# Reading a nanobody interface, edit by edit

The target is a bacterial serine aminopeptidase S33 domain-containing protein: MNMHKSPVFQNPESEGGSFLWPGKQDQKTAIMLLHGFTATTVEVRPMAKFLNDQGYTVAGPLLPGHGVSPEELIYTRYTDWISAVNNTYLELESKYEHVFVLGESMGGLCTLWLAAQYPKIAGVLVFAPALRIHNLWQTRLIWPFVHYKQKTNIDLSSPWQGYNVVPLRAAAQLHKFQQLIKRRLPDIQQPIIVFQGKLDKTIDPLSSVEVIQRISSEEKELVWLEDSSHCILLDKQMDIVKRLSIEFIQKLV

The starting binder is a 124-residue nanobody: AVQLQASGGGFVQPGGSLRLSCAASGFTFGNYDMGWFRQAPGKEREFVSYISSSGGSTYYEDSVKGRFTISRDNSKNTVYLQMNSLRAEDTATYYCAAIDYDGDDNDLGFELYWGQGTQVTVSS

In silico complex, binder last:
Amino acid sequence: MNMHKSPVFQNPESEGGSFLWPGKQDQKTAIMLLHGFTATTVEVRPMAKFLNDQGYTVAGPLLPGHGVSPEELIYTRYTDWISAVNNTYLELESKYEHVFVLGESMGGLCTLWLAAQYPKIAGVLVFAPALRIHNLWQTRLIWPFVHYKQKTNIDLSSPWQGYNVVPLRAAAQLHKFQQLIKRRLPDIQQPIIVFQGKLDKTIDPLSSVEVIQRISSEEKELVWLEDSSHCILLDKQMDIVKRLSIEFIQKLV
Amino acid sequence: AVQLQASGGGFVQPGGSLRLSCAASGFTFGNYDMGWFRQAPGKEREFVSYISSSGGSTYYEDSVKGRFTISRDNSKNTVYLQMNSLRAEDTATYYCAAIDYDGDDNDLGFELYWGQGTQVTVSS
């Protein structure tokens, strides 16, 4: 069963740790970029580089349990992820007049949590938010006896870095996190842009629709990407994504 | 179609024993891990016991360990739960489920095929 599996940690040579890249001198705007479940900062670094080249300060924390081994992730709780993003946001808020938060998948949920918590966030960019995942609730029943699930949709040629197994206790925490975020959506009032790939098989694309329908923001937009899958920030439509993202940020500073 | 039918429930005094059976059809039973779960009125469904497809690995929820024994007979497409030293808190509807790790397109979820439940009542 396990003798023909892909490597547990994909692309271990890639730099996936936390980062903070200063913008131009006297820059007043910072952008926080949040990676998804089982991933590392590798998936947000191309967008971070683009934004930093535009002169913005960019920061991407490596979330608890990620980037080391699946055993580190299996013992995390969703409140650990919240605490980490909270601390990074507060550091940026103390130094920058405008803070934007950007997140993909579970990072999208972290972004939505921050938006609900901190009205001063200037705007948010959400990519394939992991709000609805078919049958994820069942991880809450089986994690005591099945600790890991092997991923089956692995692209070994992808630059994506992360675990090729799912720690099911952590997946159950993701489900709890989803329920929290669904309750907090009405508290979100900042300008928001949501990107959703049409080819995404990891999340229910109705996740993005639910976000747009239930937030209280007056400025909100859902962008459908016809040729993108779940990991939009490493996919082939990045030219469009970068253009719309910088336009969104520039109009709000 | 996947079908699972749990049976063998009933009324028993504290300290008594029951043996549940779950007969399966509509799939290659020997390829699937199996579990027993239970749900008391007003509570969420909870894990009871697990057995791997070969029968080589078993797990038990802490409150039943040492009292319950899961087993399977792949030639009869059946999973069993032997319940000894029954207590009032074991009162619940008991369900069997087959675990399909490949039954979902996403990597985070998986399919549980649930059977019809059988009632166990442990009462003085």
């Amino acid at each position: 069963m396990n003798m023909h599996k892909s490597p547990v940690f994909q692309n271990p040579e890639s730099e996936g740790g936390s980062f903070l890249w200063p913008g131009k001198q006297d820059q007043k705007t910072a952008i926080m970029l949040l990676h998804g479940f089982t991933a590392t900062t590798v998936e947000v670094r191309p967008m971070a580089k683009f934004l930093n080249d535009q002169g913005y300060t960019v920061a991407g924390p490596l979330l608890p349990g990620h980037g080391v081994s699946p055993e580190e992730l299996i013992y995390t709780r969703y409140t650990d992820w919240i605490s980490a993003v909270n601390n990074t946001y507060l550091e940026l808020e103390s130094k920058y007049e405008h803070v934007f938060v950007l997140g993909e998948s579970m990072g999208g949920l972290c972004t939505l949590w921050l938006a609900a918590q901190y009205p001063k966030i200037a705007g948010v960019l959400v990519f394939a938010p992991a709000l609805r995942i078919h049958n994820l609730w069942q991880t809450r029943l089986i994690w005591p006896f099945v600790h890991y699930k092997q991923k089956t949709n692995i692209d070994l040629s992808s630059p994506w870095q992360g675990y090729n197994v799912v720690p099911l206790r952590a997946a159950a925490q993701l489900h709890k996190f989803q329920q929290l975020i669904k309750r907090r959506l009405p508290d979100i009032q900042q300008p928001i842009i949501v990107f959703q790939g049409k080819l995404d098989k990891t999340i229910d694309p109705l996740s993005s629709v639910e976000v747009i329908q239930r937030i209280s923001s007056e400025e909100k937009e859902l962008v459908w990407l016809e040729d993108s899958s779940h990991c939009i920030l490493l996919d082939k439509q990045m030219d469009i994504v970068k253009r719309l993202s910088i336009e969104f940020i520039q109009k709000l500073v | 179609a996947v079908q699972l039918q749990a049976s063998g429930g009933g009324f028993v005094q504290p300290g008594g024993s029951l043996r549940l059976s779950c007969a399966a059809s509509g799939f290659t039973f020997g390829n699937y891990d199996m579990g027993w779960f239970r749900q008391a009125p007003g509570k969420e469904r909870e894990f009871v016991s697990y057995i791997s497809s070969s029968g080589g690995s078993t797990y038990y929820e802490d409150s039943v360990k040492g009292r319950f024994t899961i087993s399977r007979d792949n030639s009869k497409n059946t999973v069993y739960l032997q319940m000894n030293s029954l207590r009032a808190e074991d009162t619940a509807t008991y369900y069997c489920a087959a675990i399909d790790y490949d039954g979902d397109d996403n990597d985070l979820g998986f399919e549980l095929y649930w059977g019809q439940g059988t009632q166990v009542t442990v009462s003085s």

The site includes a helical stretch bearing target Gln138, Leu141, Ile142 and Phe145, a hydrophobic patch at target Phe37 and Ile133, and polar target residues such as Asn135 and Lys149. The binder engages it through CDR3, CDR2 and the framework.

All structures and binding outcomes here come from computation, not measurement. Numbering is sequential along each chain and follows no antibody scheme. Each mutant is compared with its parent sequence, the best design so far.

## 1. D33Y+S53R+L108V+E111D

Binder Asp33 and Ser53 make no lasting contact. In CDR3, Leu108 rests against target Phe37, Ile133 and Val166, and Glu111 hydrogen-bonds to target Asn135. Is D33Y+S53R+L108V+E111D predicted to gain affinity?

No, predicted affinity falls. The mutant cannot be placed reliably on the target, so no single edit can be blamed.

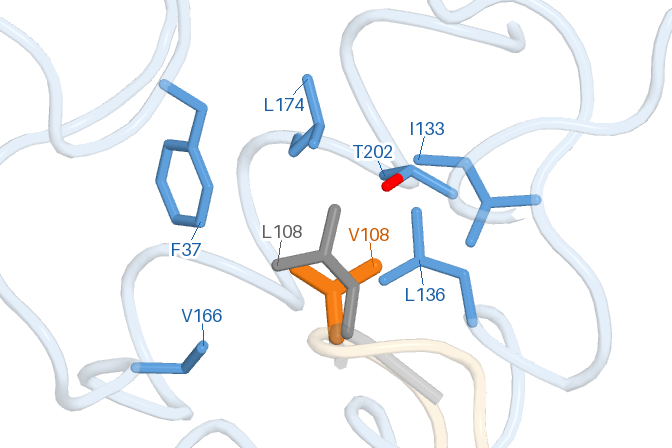
L108V near target Phe37, Ile133 and Val166, with the old side chain gray, the new one orange and target residues blue. Only one of the repeated predictions is pictured each time, with dashes for its possible hydrogen bonds; the text counts only contacts that most of the models share.

## 2. Y50F+L108F+G109E+L112T

Binder Tyr50, in CDR2, touches target Phe145, and Leu108 covers the hydrophobic patch. The backbones of Gly109 and Leu112 hydrogen-bond to target Lys149 and Gln138, respectively. Is Y50F+L108F+G109E+L112T predicted to bind more strongly?

No, it appears to bind more weakly, and its position is uncertain. Added bulk at 108 and 109 may crowd CDR3, though these edits are not separated from the others.

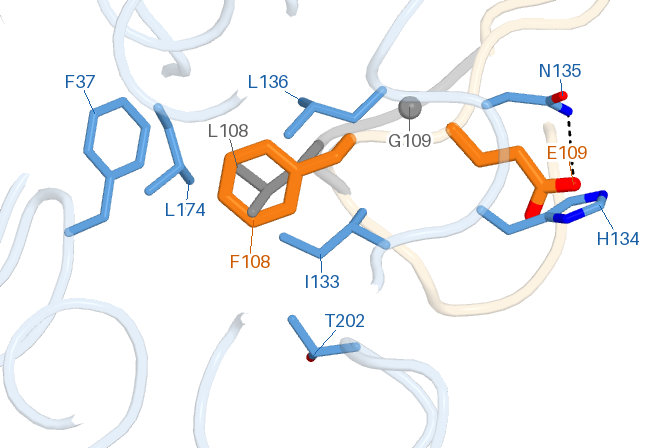
L108F and G109E near target Phe37, Ile133 and Asn135.

## 3. L112I

Binder Leu112 lies against target Gln138 and bonds to it through the backbone. What is the predicted verdict on L112I?

Neutral: modelled binding is about the same, and the edit is not kept. Ile112 preserves both interactions, plausibly because it is similarly sized and the hydrogen bond needs only the backbone.

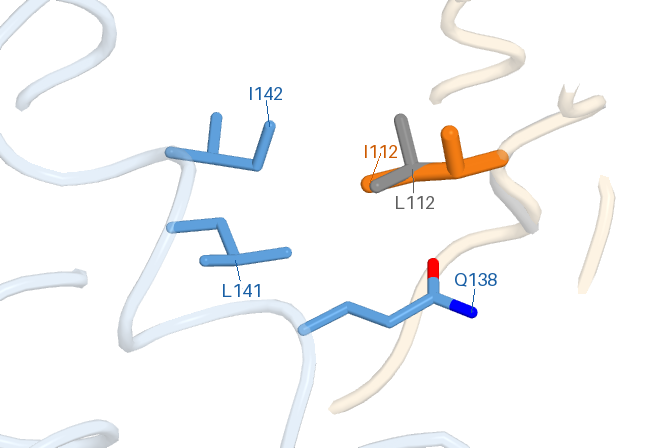
L112I beside target Gln138, Leu141 and Ile142.

## 4. G56S

Binder Gly56, in CDR2, has no persistent target contact. Does G56S help or hurt predicted binding?

Neither, so the parent sequence stands. Ser56 also finds no partner on the target, which probably explains why its hydroxyl adds nothing.

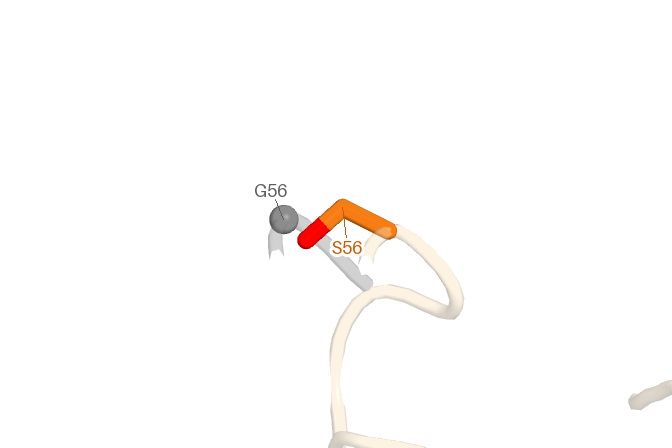
G56S, with no target residue close enough to draw.

## 5. Y50F+Y59R+D105Y+L112R

Binder Tyr50 and Tyr59 both meet target Phe145, while the backbones of Asp105 and Leu112 bond to target Asn153 and Gln138. Is modelled binding enhanced by Y50F+Y59R+D105Y+L112R?

No, it is diminished, and no dependable complex emerges. Charged arginines may suit these packing positions poorly, but the other edits could also contribute.

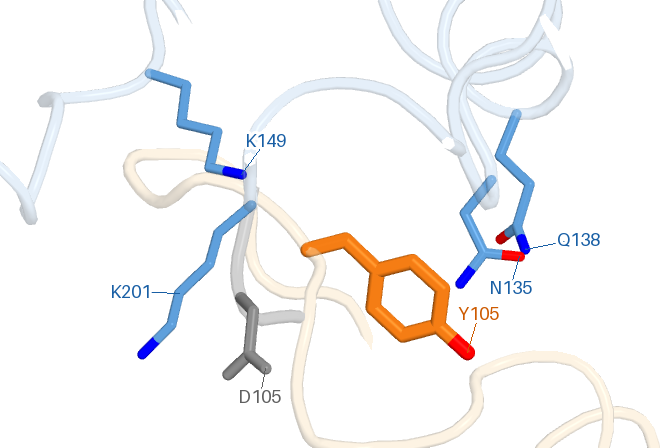
D105Y laid onto the parent's pose, near target Asn135, Gln138 and Lys149.

## 6. G109R

Binder Gly109 makes a backbone hydrogen bond to target Lys149. Is G109R expected to raise affinity?

No, it lowers predicted affinity and leaves the binding geometry unresolved. The loop may need glycine's small size or its freedom to adopt unusual backbone angles, which would also fit the loss with the mutant containing G109E.

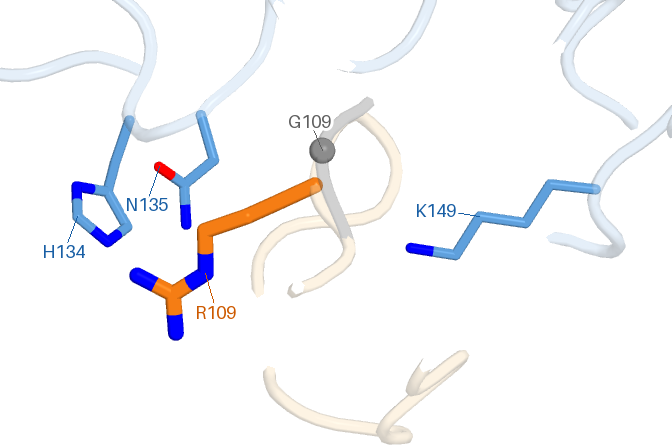
G109R near target His134, Asn135 and Lys149.

## 7. Y59M

Binder Tyr59, in CDR2, leans on target Phe145. Is the Y59M mutant predicted to bind more strongly?

No, it appears comparable, and tyrosine stays. Met59 touches target Phe145 and also Pro144, suggesting that a flexible hydrophobic chain can substitute for the ring without net benefit.

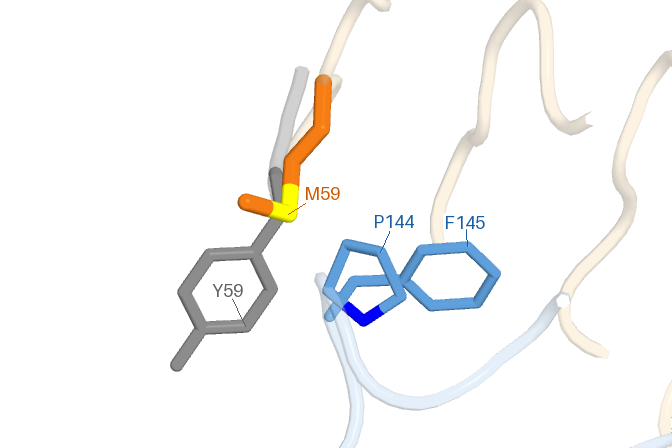
Y59M beside target Pro144 and Phe145.

## 8. Y101P

Binder Tyr101, in CDR3, contacts target Val146. What is the computed verdict on Y101P?

Favourable: predicted binding improves, and this mutant becomes the parent sequence. Pro101 has no lasting target contact itself, but the loop gains backbone hydrogen bonds, from binder Asn106 to target Lys149 and from binder Phe110 to target Asn135 and Gln138. Asn106 loses its packing with target Thr202, as does Phe110 with target Thr139. Proline restricts the backbone, so it may favour a loop shape that suits the new bonds.

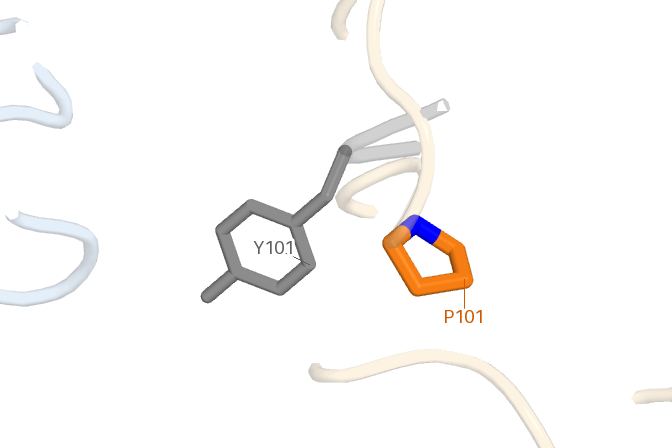
Y101P, with the old binder laid onto the new pose and no target residue close enough to draw.

## 9. D102G+L108V+G109S+E111D

Binder Asp102 grazes target Lys149, to which Gly109 bonds. Leu108 covers the hydrophobic patch and target Thr202, and Glu111 brushes target Asn135 and Gln138. Does D102G+L108V+G109S+E111D help or hurt predicted binding?

It hurts greatly, leaving no trustworthy arrangement to inspect. Losing Gly109 is a reasonable suspect given G109R, but its share is not isolated here.

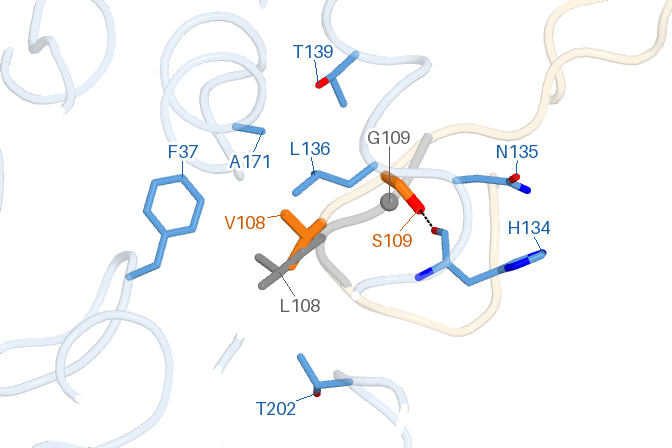
L108V and G109S near target Phe37, Asn135 and Leu136.

## 10. I99V+L108V

In CDR3, binder Ile99 touches target Ile142, and Leu108 touches target Phe37, Ile133, Val166 and Thr202. Is computed binding enhanced by I99V+L108V?

Yes, greatly, and both edits enter the parent sequence. Val99 still meets target Ile142, which binder Tyr50 now reaches too, while Val108 keeps only target Phe37 and Ile133. Binder Asp104 and Asn106 lose hydrogen bonds to target Asn135 and His134, and binder Asp107 leaves target Lys151.

The contacts alone do not explain so large a gain. Shorter hydrophobic side chains may let CDR3 seat more comfortably, although L108V did not rescue the earlier combinations containing it.

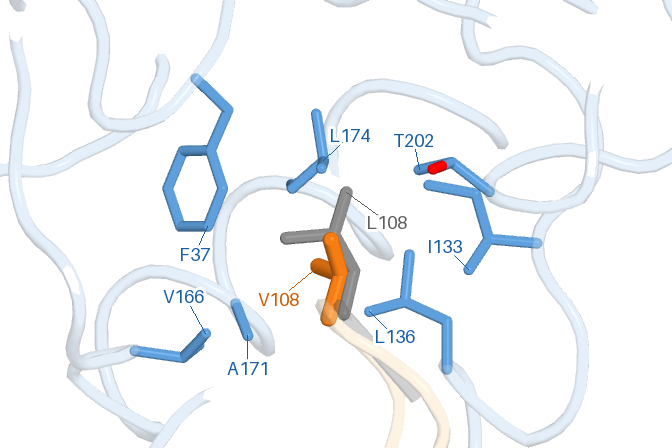
L108V among target Phe37, Ile133, Val166 and Thr202.

## 11. L112I

Binder Leu112 now rests against target Ile142 as well as Gln138. Is L112I a predicted gain in affinity in this setting?

No, modelled affinity drops sharply. Ile112 holds target Gln138 but loses Ile142, and binder Glu111 slips off target Asn135, although binder Asn106 regains its bond to target His134. The formerly neutral edit may be costly now because leucine has a hydrophobic contact to lose.

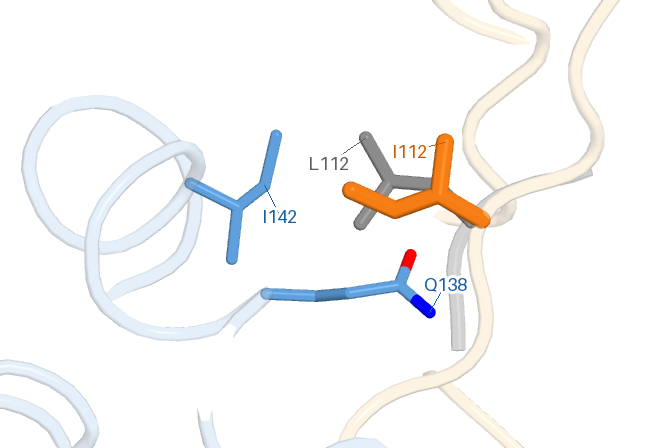
L112I beside target Gln138 and Ile142.

## 12. G30S+S53R+E111D+L112I

Binder Gly30 in CDR1 and Ser53 in CDR2 have no regular target partners. Glu111 lies against target Asn135, and Leu112 against target Gln138 and Ile142. Is G30S+S53R+E111D+L112I predicted to bind more strongly?

Yes, it appears to, and all four edits are carried forward. Binder Asp111 hydrogen-bonds to target Asn135, while binder Asn106 and Asp107 gain bonds to the target's His134 backbone and Asn153. Ser30 and Arg53 stay unengaged, and Ile112 again misses target Ile142.

The shorter acid may align the polar contacts well enough to offset that loss. It is not tested alone, however, and it also appears in mutants predicted to bind more weakly.

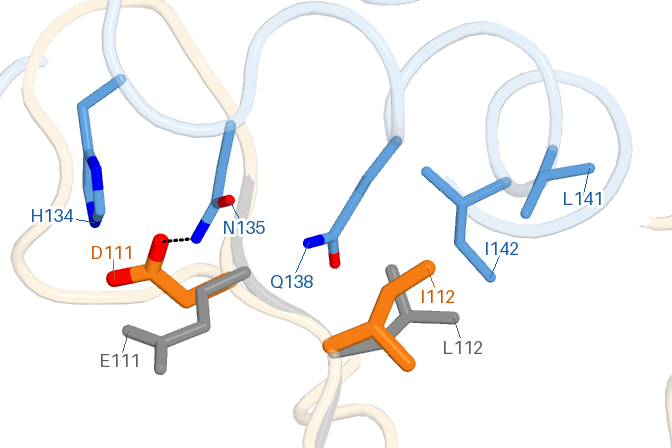
L112I and E111D near target Asn135, Gln138 and Ile142.

## 13. V108L

Binder Val108 sits on target Phe37 and Ile133. What is the predicted verdict on V108L?

Unfavourable, with much weaker modelled binding, so valine stays. Leu108 additionally reaches target Thr202, but binder Asp107 loses its hydrogen bond to that threonine and its hold on target Asn153. This single edit shows that valine matters in this background, perhaps by leaving room for its polar neighbour.

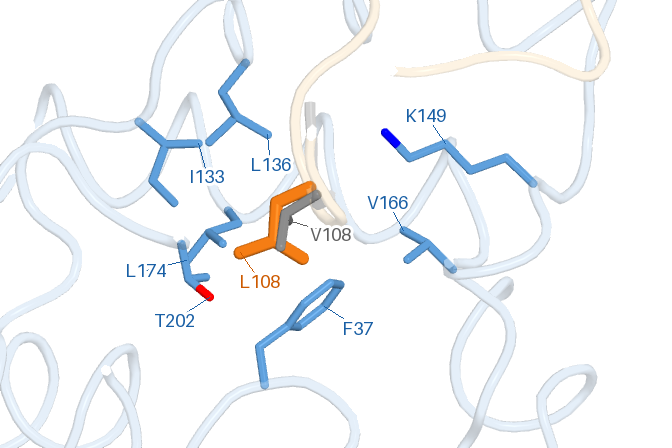
V108L near target Phe37, Ile133 and Thr202.

## 14. D105H+I112Y

The backbone of binder Asp105 bonds to target Thr152, and Ile112 both bonds to and rests on target Gln138. Does D105H+I112Y help or hurt computed binding?

It hurts badly, and the mutant's placement is unreliable. Tyrosine may be too bulky beside the helix, or the loop may miss aspartate's charge; this pair cannot distinguish the two.

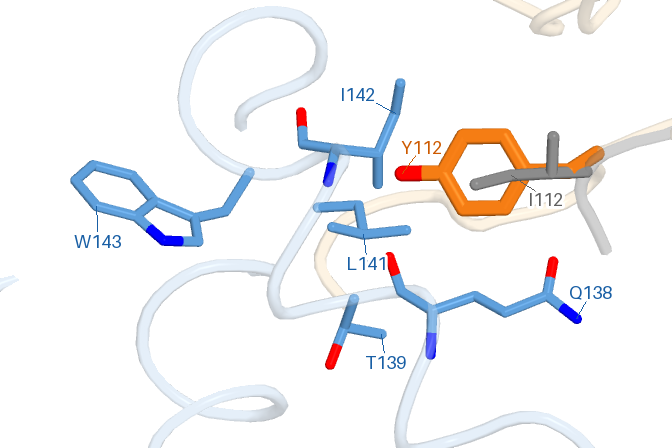
I112Y laid onto the parent's pose, near target Gln138, Leu141 and Ile142.

## 15. Y50F+N106I+V108A+F110L

Binder Tyr50 touches target Ile142 and Phe145, Asn106 bonds to target His134 and Lys149, and Val108 covers the hydrophobic patch. Binder Phe110 nestles among target Ile142, Val146, Lys149 and Leu168. Is predicted binding enhanced by Y50F+N106I+V108A+F110L?

No, it is greatly diminished, with no convincing bound structure. Isoleucine cannot make asparagine's side-chain hydrogen bond, and alanine and leucine offer less surface than the residues they replace. Any of these changes, or the lost tyrosine hydroxyl, could contribute.

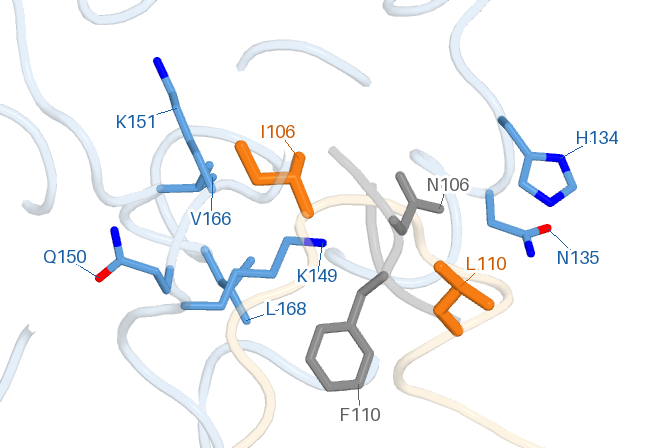
F110L and N106I laid onto the parent's pose, near target His134, Lys149 and Leu168.

## What this target wants

The best design carries G30S+S53R+I99V+Y101P+L108V+E111D+L112I and is predicted to bind far better than the start, with a confidently modelled interface: AVQLQASGGGFVQPGGSLRLSCAASGFTFSNYDMGWFRQAPGKEREFVSYISRSGGSTYYEDSVKGRFTISRDNSKNTVYLQMNSLRAEDTATYYCAAVDPDGDDNDVGFDIYWGQGTQVTVSS

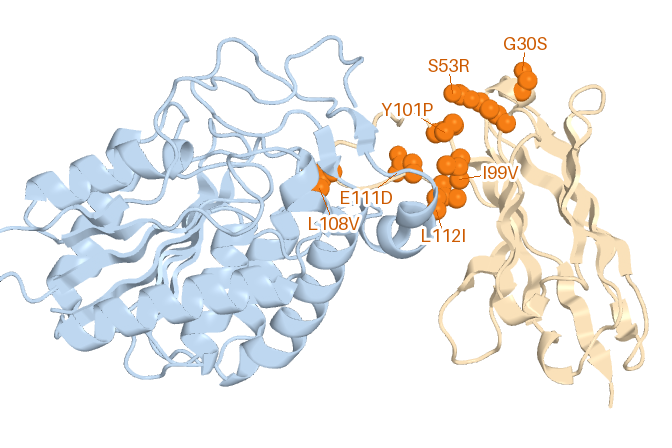
The final complex, with the target pale blue, the binder pale orange and side chains that differ from the start as orange spheres.

The predictions favour hydrophobic cover for target Leu141, Ile142 and Phe145, supplied by binder Phe37, Phe47, Tyr50, Tyr59, Val99, Phe110 and Trp114. Methionine serves about equally at 59. Against target Phe37 and Ile133, they favour a compact valine at binder position 108.

They also favour a CDR3 with proline at 101, glycine at 109 and short polar side chains. Binder Asp104 forms a salt bridge with target Lys149, Asn106 bonds to target His134, Asp107 to target Asn153 and Thr202, and Asp111 to target Asn135. These polar roles are read from the modelled structure and are not isolated by single edits. Binder position 112 suits leucine or isoleucine, depending on the surrounding sequence.

The predictions argue against replacing Gly109 or restoring Leu108. More tentatively, since the evidence comes from combined edits, they disfavour rings at 105, phenylalanine at 50, a smaller residue at 110, and threonine, arginine or tyrosine at 112.